# Tuning a minibinder against a bacterial response regulator domain

The target was a response regulatory domain-containing protein from the Bacteroidota/Chlorobiota group, possibly a single domain of a longer chain. The site comprised a helix, its flanking loops and a neighbouring strand.

Target sequence: MKKLLIVDDEKDYLNSLVVSLRKKFDITFATNYSSALGELQKGVDIALIDIRLVKNDEKNIDGLKILEWIKMNKPEISAFIMSSYTEFSYAEHALNLGAKHFFKKPIDIISLTAILQEKG

Starting 63-residue minibinder: NSLTEEEKEALFEELREAATKEYAEKTGMTEEEARERLGFPPETFARLLDIFGVEAIRSFVEN

All structures, and all gains, losses and ties, were computed rather than measured. In each round, a script made substitutions in the working design, meaning the best binder so far. They were carried forward only where stated.

## Round 1: Glu22Leu

Binder Glu22, in helix 1, lay against target Glu87 and hydrogen-bonded to the Ser89 side chain and the backbone of Phe88 and Ser89. With leucine, predicted binding was reduced, and no reliable pose emerged. Leucine's side chain cannot accept hydrogen bonds, so the substitution probably removed a polar anchor.

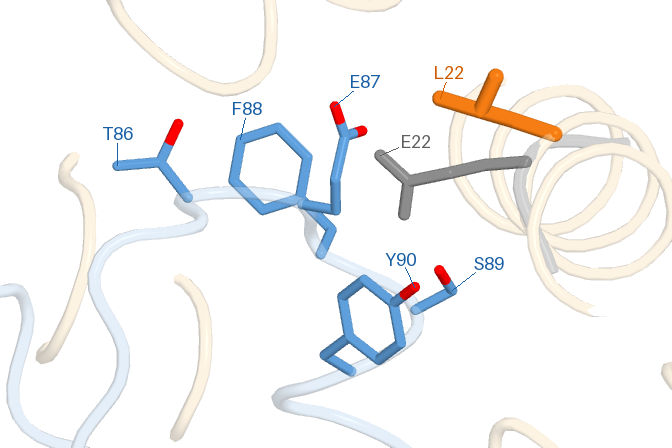
Glu22Leu, with the old side chain gray, the new one orange and target residues Thr86 to Tyr90 blue. Throughout, dashed lines are the polar contacts of just the one model drawn; the text counts only contacts that most of the models share.

## Round 2: Ala19Ile/Arg47Glu/Phe60Trp

Ala19 in helix 1 touched target Ser89, and Phe60 in helix 4 touched target Phe88. Arg47 in helix 3 rested on target Leu95 and hydrogen-bonded to the Lys100 backbone. The variant underperformed in silico and could not be placed with confidence. Glutamate cannot replace arginine as a hydrogen-bond donor, though the two bulkier substitutions could equally have been responsible.

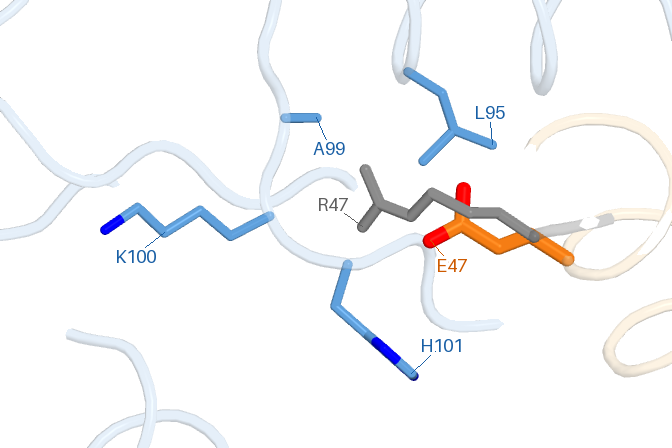
Arg47Glu beside target Leu95, Ala99, Lys100 and His101.

## Round 3: Tyr23Phe/Arg37Glu

Tyr23 in helix 1 contacted target Ser89 and Tyr90 and hydrogen-bonded to His93, which binder Arg37 in helix 2 also touched. Predicted binding was essentially unchanged. Phe23 kept the ring contacts without the hydrogen bond, and Glu37 only grazed target His93, suggesting that neither original interaction with the histidine was essential.

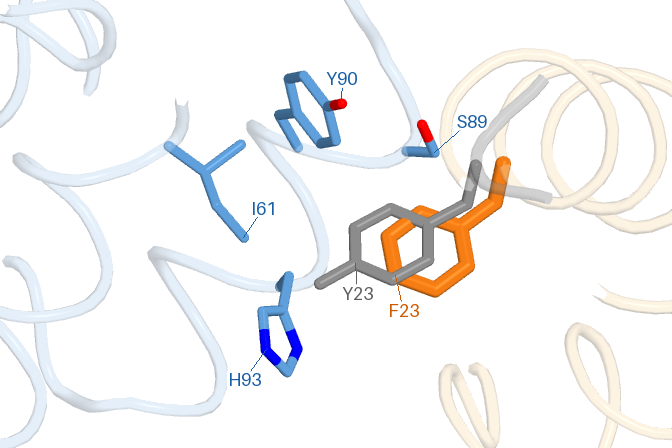
Tyr23Phe with target Ile61, Ser89, Tyr90 and His93.

## Round 4: Arg37Glu/Phe40His

Arg37 leaned on target His93, while Phe40, in the loop after helix 2, touched target Glu92 and bonded to it through its own backbone. Predicted binding was greatly improved, and both substitutions entered the working design.

His40 kept those contacts and added a side-chain hydrogen bond to target Glu92, while Glu37 still touched target His93. Binder Phe45 also reached that glutamate, and binder Leu15 eased off target Phe88. Giving the carboxylate a polar partner was a plausible cause, although Phe40His was never tested alone.

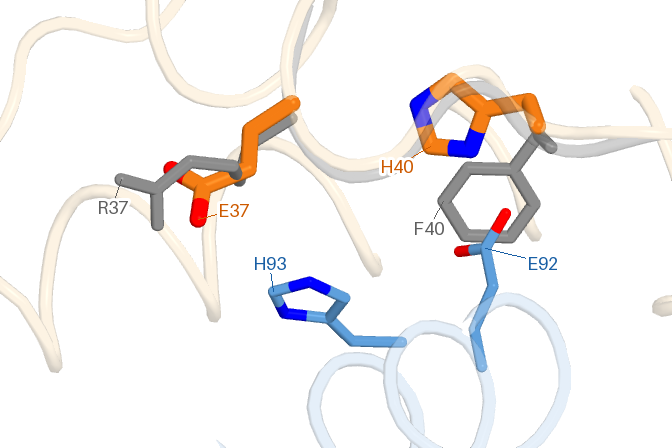
Phe40His and Arg37Glu with target Glu92 and His93.

## Round 5: Gly39Pro

Gly39, in the same loop, had no lasting contact with the target. The predicted effect of proline was positive, and it was kept. The backbone hydrogen bond to target Asn96 moved from binder Leu38 to Pro39, while the binder's His40 backbone and Phe45 let go of target Glu92. Proline restricts backbone motion and may have held the loop in a suitable shape.

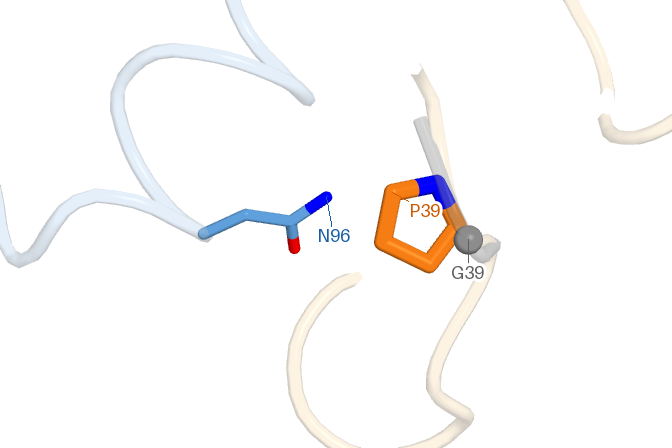
Gly39Pro near target Asn96.

## Round 6: Leu15Tyr/Thr30Ser/Pro41Tyr

Leu15 in helix 1 now only brushed target Phe88. Of the two loop residues, Thr30 had no regular partner and Pro41 touched target Asn96. This variant was a better predicted binder and became the working design.

Tyr15 lay against target Glu92, hydrogen-bonding to it and to the Phe88 backbone. Tyr41 retained proline's contact, Ser30 stayed unengaged, and Ala19 drew back from target Ser89. The new hydrogen bonds offered the likeliest explanation, but no substitution was isolated.

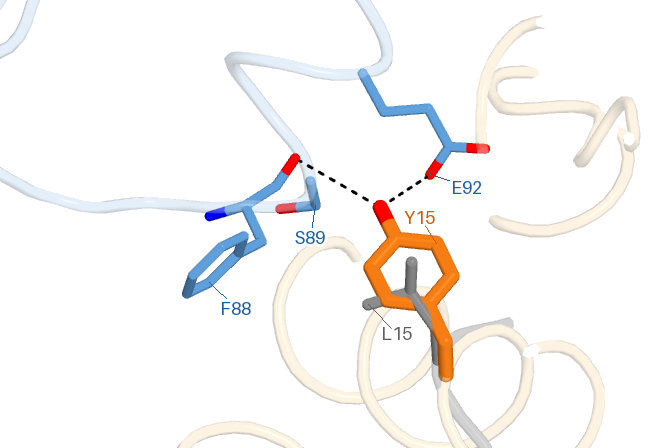
Leu15Tyr with target Phe88, Ser89 and Glu92.

## Round 7: Tyr41Met/Leu48Phe/Ile51Val

Tyr41 touched target Asn96. In helix 3, Leu48 covered target Ala91, Glu92 and Leu95, and Ile51 met target Leu95 and His101. The variant was far inferior by the score. Met41 made only glancing contacts, Phe48 and Val51 both left target Leu95 and reached Phe102, and binder Tyr15 lost its bond to the target backbone. The altered side-chain sizes may have reseated helix 3.

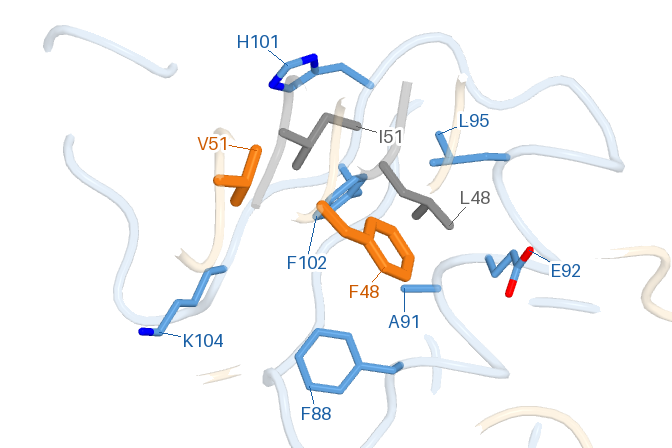
Leu48Phe and Ile51Val among target residues including Phe88, Leu95, His101 and Phe102.

## Round 8: Leu15 site and others, Tyr15Lys/Glu22Tyr/Glu37Thr

Tyr15 and Glu22 supplied hydrogen bonds to target Phe88, Ser89 and Glu92, whereas Glu37 by now hardly reached target His93. Predicted binding was sharply reduced, leaving no trustworthy pose. Replacing both of these helix 1 anchors at once probably explained the drop.

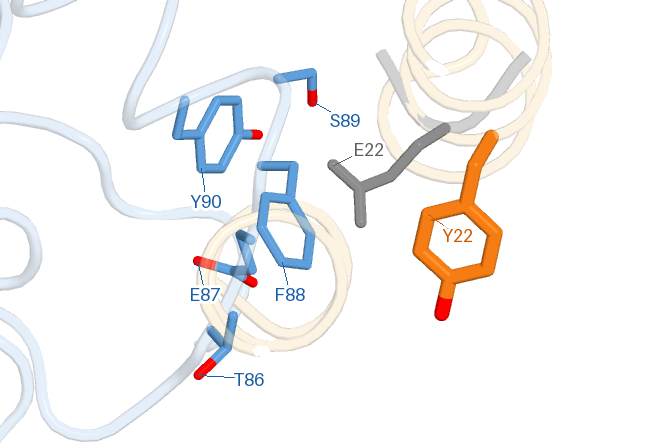
Glu22Tyr overlaid on the earlier design's pose, beside target Thr86 to Tyr90.

## Round 9: Tyr15His/Leu38Phe/Phe52Lys

Tyr15 bridged target Phe88 and Glu92, and loop residue Leu38 sat against target Ser89, Glu92 and His93. Phe52 in helix 3 nestled among target Thr86, Phe88, Ala91 and Phe102. The result was a much poorer predicted binder, with no dependable placement. Lysine in that largely nonpolar patch was likely costly, though the other substitutions may have contributed.

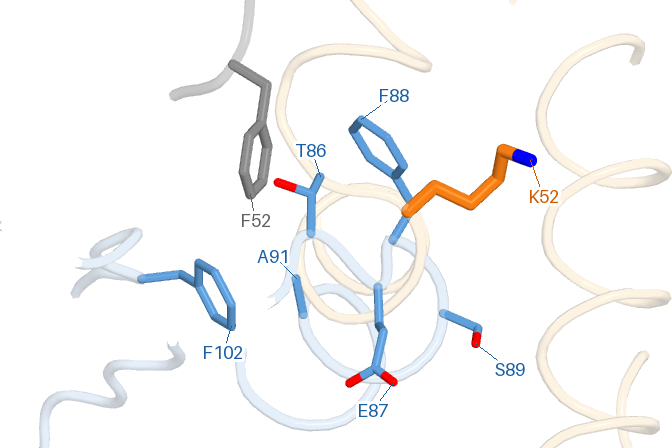
Phe52Lys superimposed on the earlier design's pose, near target Thr86, Phe88, Ala91 and Phe102.

## Round 10: Tyr23Trp

In the working design, Tyr23 lay across target Ser89, Tyr90 and His93. Tryptophan left predicted binding about the same and was not adopted. It touched the same residues, suggesting that the site had room for a larger ring but gained little from it.

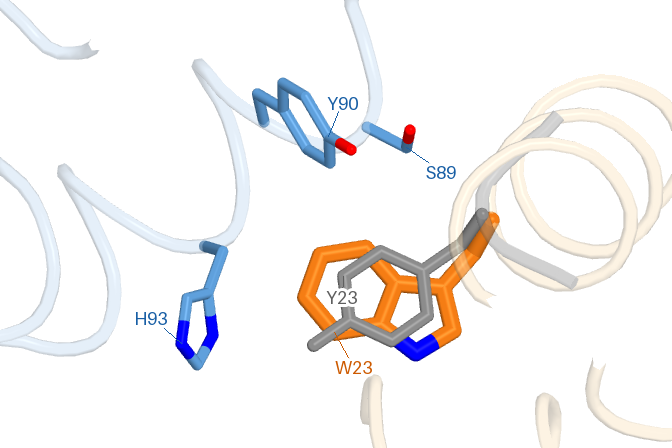
Tyr23Trp with target Ser89, Tyr90 and His93.

## Round 11: Lys26Glu/Arg47Ile/Leu48Phe

Lys26 in helix 1 formed a salt bridge with target Glu87, touched Tyr90 and sat near the target's like-charged Arg52. Binder Arg47 and Leu48 both contacted target Leu95, with the arginine also bonding to the backbone of target Ala99 and Lys100. The predicted effect was strongly negative.

Glu26 faced target Glu87 with the same charge, Ile47 lost the backbone bonds, and Phe48 again traded target Leu95 for Phe88. Binder Tyr15 and Glu22 also lost their bonds to the target Phe88 backbone. Repulsion, missing bonds and altered packing could all have played a part.

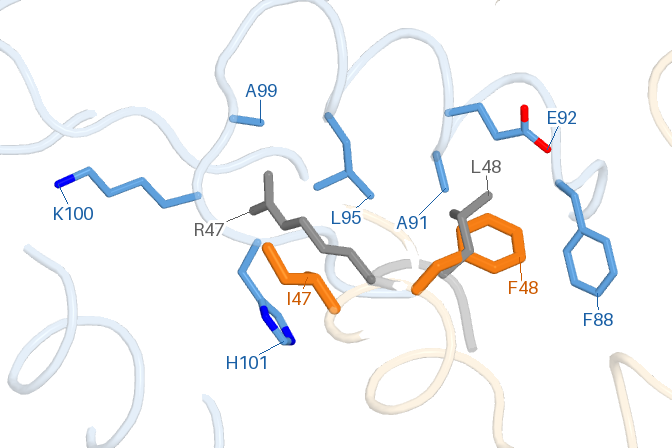
Leu48Phe and Arg47Ile with target residues including Phe88, Leu95, Ala99 and Lys100.

## Round 12: Glu22Gln/His40Phe/Phe60Met

Glu22 bonded to target Phe88 and Ser89, His40 bonded to target Glu92, and Phe60 touched target Phe88. The variant underperformed badly in silico, and its pose was uncertain. Glutamine may be a weaker partner than a carboxylate for backbone NH groups, and phenylalanine lacks histidine's polar atoms, but these effects could not be separated.

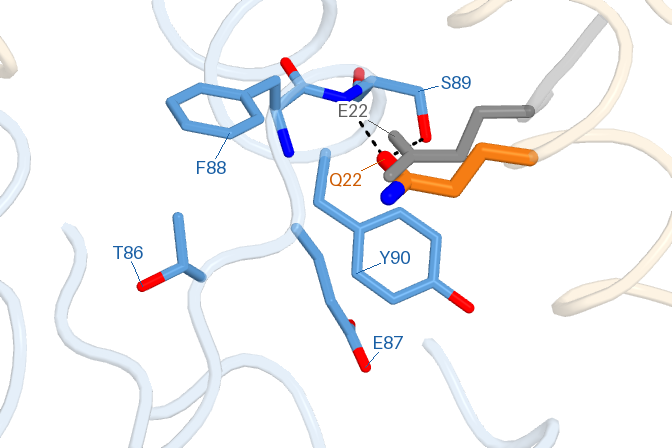
Glu22Gln beside target Thr86 to Tyr90.

## Round 13: Ala19Ile/Tyr23Phe/Phe60Val

Ala19 skimmed target Ser89 and Glu92, Tyr23 covered target Ser89, Tyr90 and His93, and Phe60 met target Phe88. Predicted binding was greatly reduced. Ile19 pressed against target Phe88 and Ser89, Phe23 retained only the serine, and Val60 kept its partner. Binder Tyr15 and Glu22 both lost their bonds to the target Phe88 backbone, perhaps because added bulk at position 19 displaced helix 1.

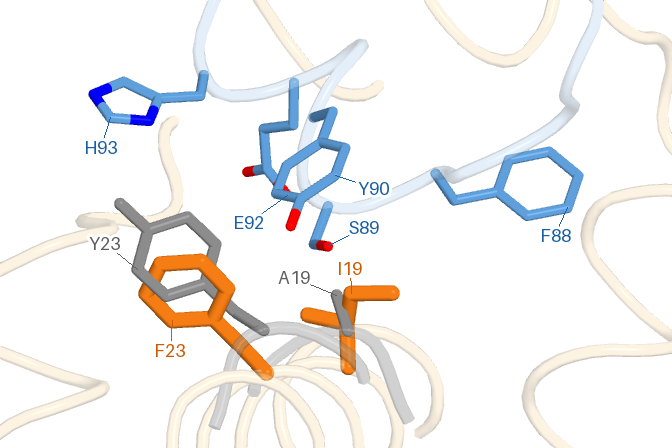
Tyr23Phe and Ala19Ile with target Phe88, Ser89, Tyr90, Glu92 and His93.

## Round 14: Glu22His/Ile57Phe/Phe60Tyr

Glu22 engaged target Glu87 to Ser89, while Ile57 and Phe60 in helix 4 rested on target Phe88. By the score, this combination was markedly inferior. Both new helix 4 rings touched target Phe88, and Tyr60 hydrogen-bonded to target Glu87. However, His22 made none of glutamate's hydrogen bonds and binder Lys26 lost its salt bridge, which probably outweighed the gain.

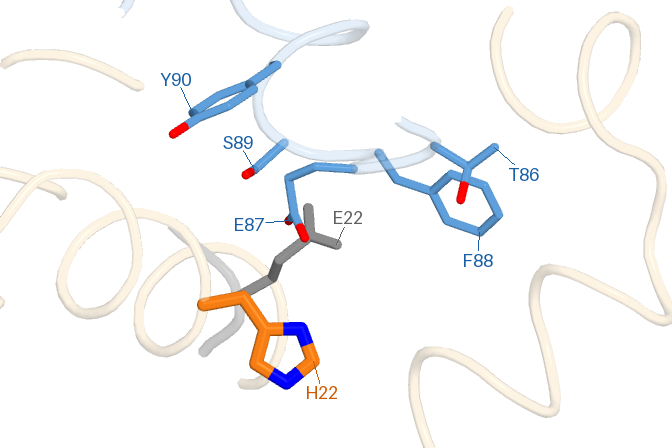
Glu22His next to target Thr86 to Tyr90.

## Round 15: Ile51Leu

Ile51 in helix 3 contacted target Leu95 and His101. The predicted effect was roughly neutral, so isoleucine stayed. Leucine kept both partners, and binder Thr27 picked up a contact with target Tyr90. Either branching pattern seemed to fit this patch.

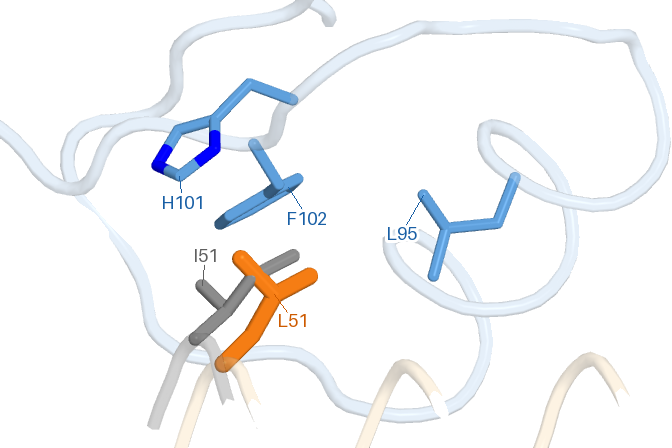
Ile51Leu with target Leu95, His101 and Phe102.

## Round 16: Leu38Ile/His40Phe

In the loop, Leu38 touched target Ser89, Glu92 and His93, and binder His40 hydrogen-bonded to that glutamate. The pair gave a far poorer predicted binder. Ile38 lost target His93, and Phe40 touched target Glu92 without bonding to it. New contacts from binder Ala19 and Tyr23 to target Ser89 did not compensate. As in round 4, histidine appeared valuable, although the change at position 38 could also have mattered.

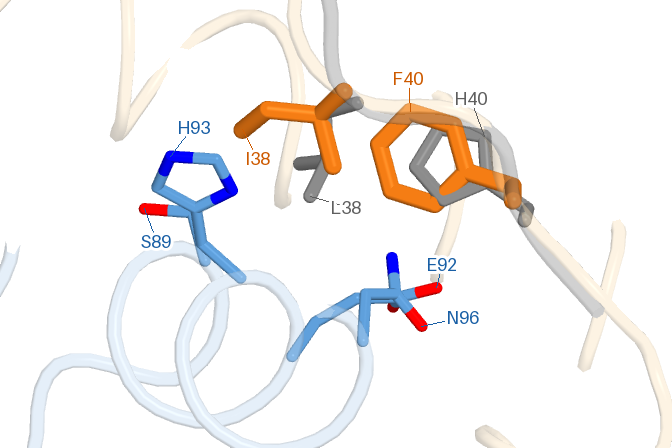
Leu38Ile and His40Phe with target Ser89, Glu92, His93 and Asn96.

## Round 17: Glu22Lys/Tyr23Ile

Glu22 and Tyr23 together covered target Glu87 to Tyr90 and His93. Predicted binding was severely reduced. Neither new residue held a consistent contact, and binder Tyr15 touched target Phe88 without its former hydrogen bond. Lysine presumably suited neither the backbone NH groups nor the nearby acid, and losing the aromatic ring may have added to the cost.

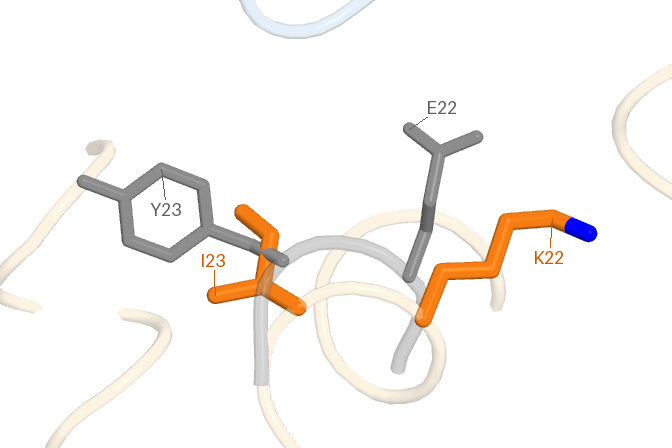
Glu22Lys and Tyr23Ile, with the earlier binder superimposed on the new pose.

## The best design and what the predictions favored

The best design came from round 6 and carried Leu15Tyr/Thr30Ser/Arg37Glu/Gly39Pro/Phe40His/Pro41Tyr. It far outperformed the start in silico and had a confidently modelled interface.

Final sequence: NSLTEEEKEALFEEYREAATKEYAEKTGMSEEEAREELPHYPETFARLLDIFGVEAIRSFVEN

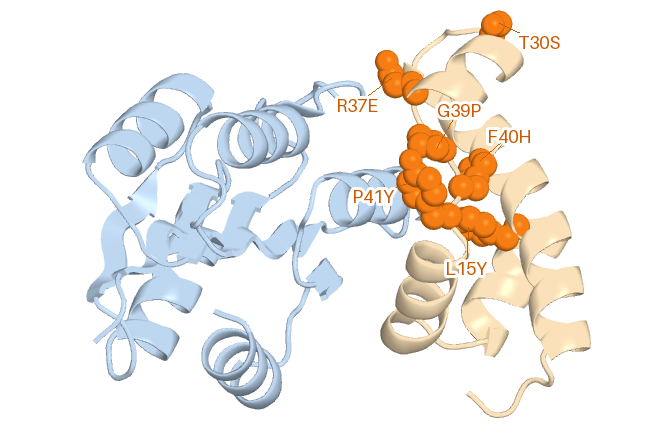
The final complex, with the target pale blue, the binder pale orange and side chains that differ from the start as orange spheres.

The predictions favored polar partners along the target helix. Binder Glu22 bonded to target Phe88 and Ser89, and every variant replacing it fared worse, although only leucine was tested alone. Binder Tyr15 and His40 supplied hydrogen bonds to target Glu92, Lys26 paired with target Glu87, and Thr44 and the Pro39 backbone engaged target Asn96.

Beside these, the favored designs kept closely fitted nonpolar side chains: leucine at binder positions 38 and 48, isoleucine or leucine at 51, and Phe52, Ile57 and Phe60 around target Phe88. Binder position 23 tolerated different aromatic rings, while Arg47 reached the target backbone beyond Leu95.

The changes to avoid, inferred from combined substitutions, were extra bulk at binder positions 19 and 48, acids at 26 and 47, a charge at 52, and a nonpolar ring at 40.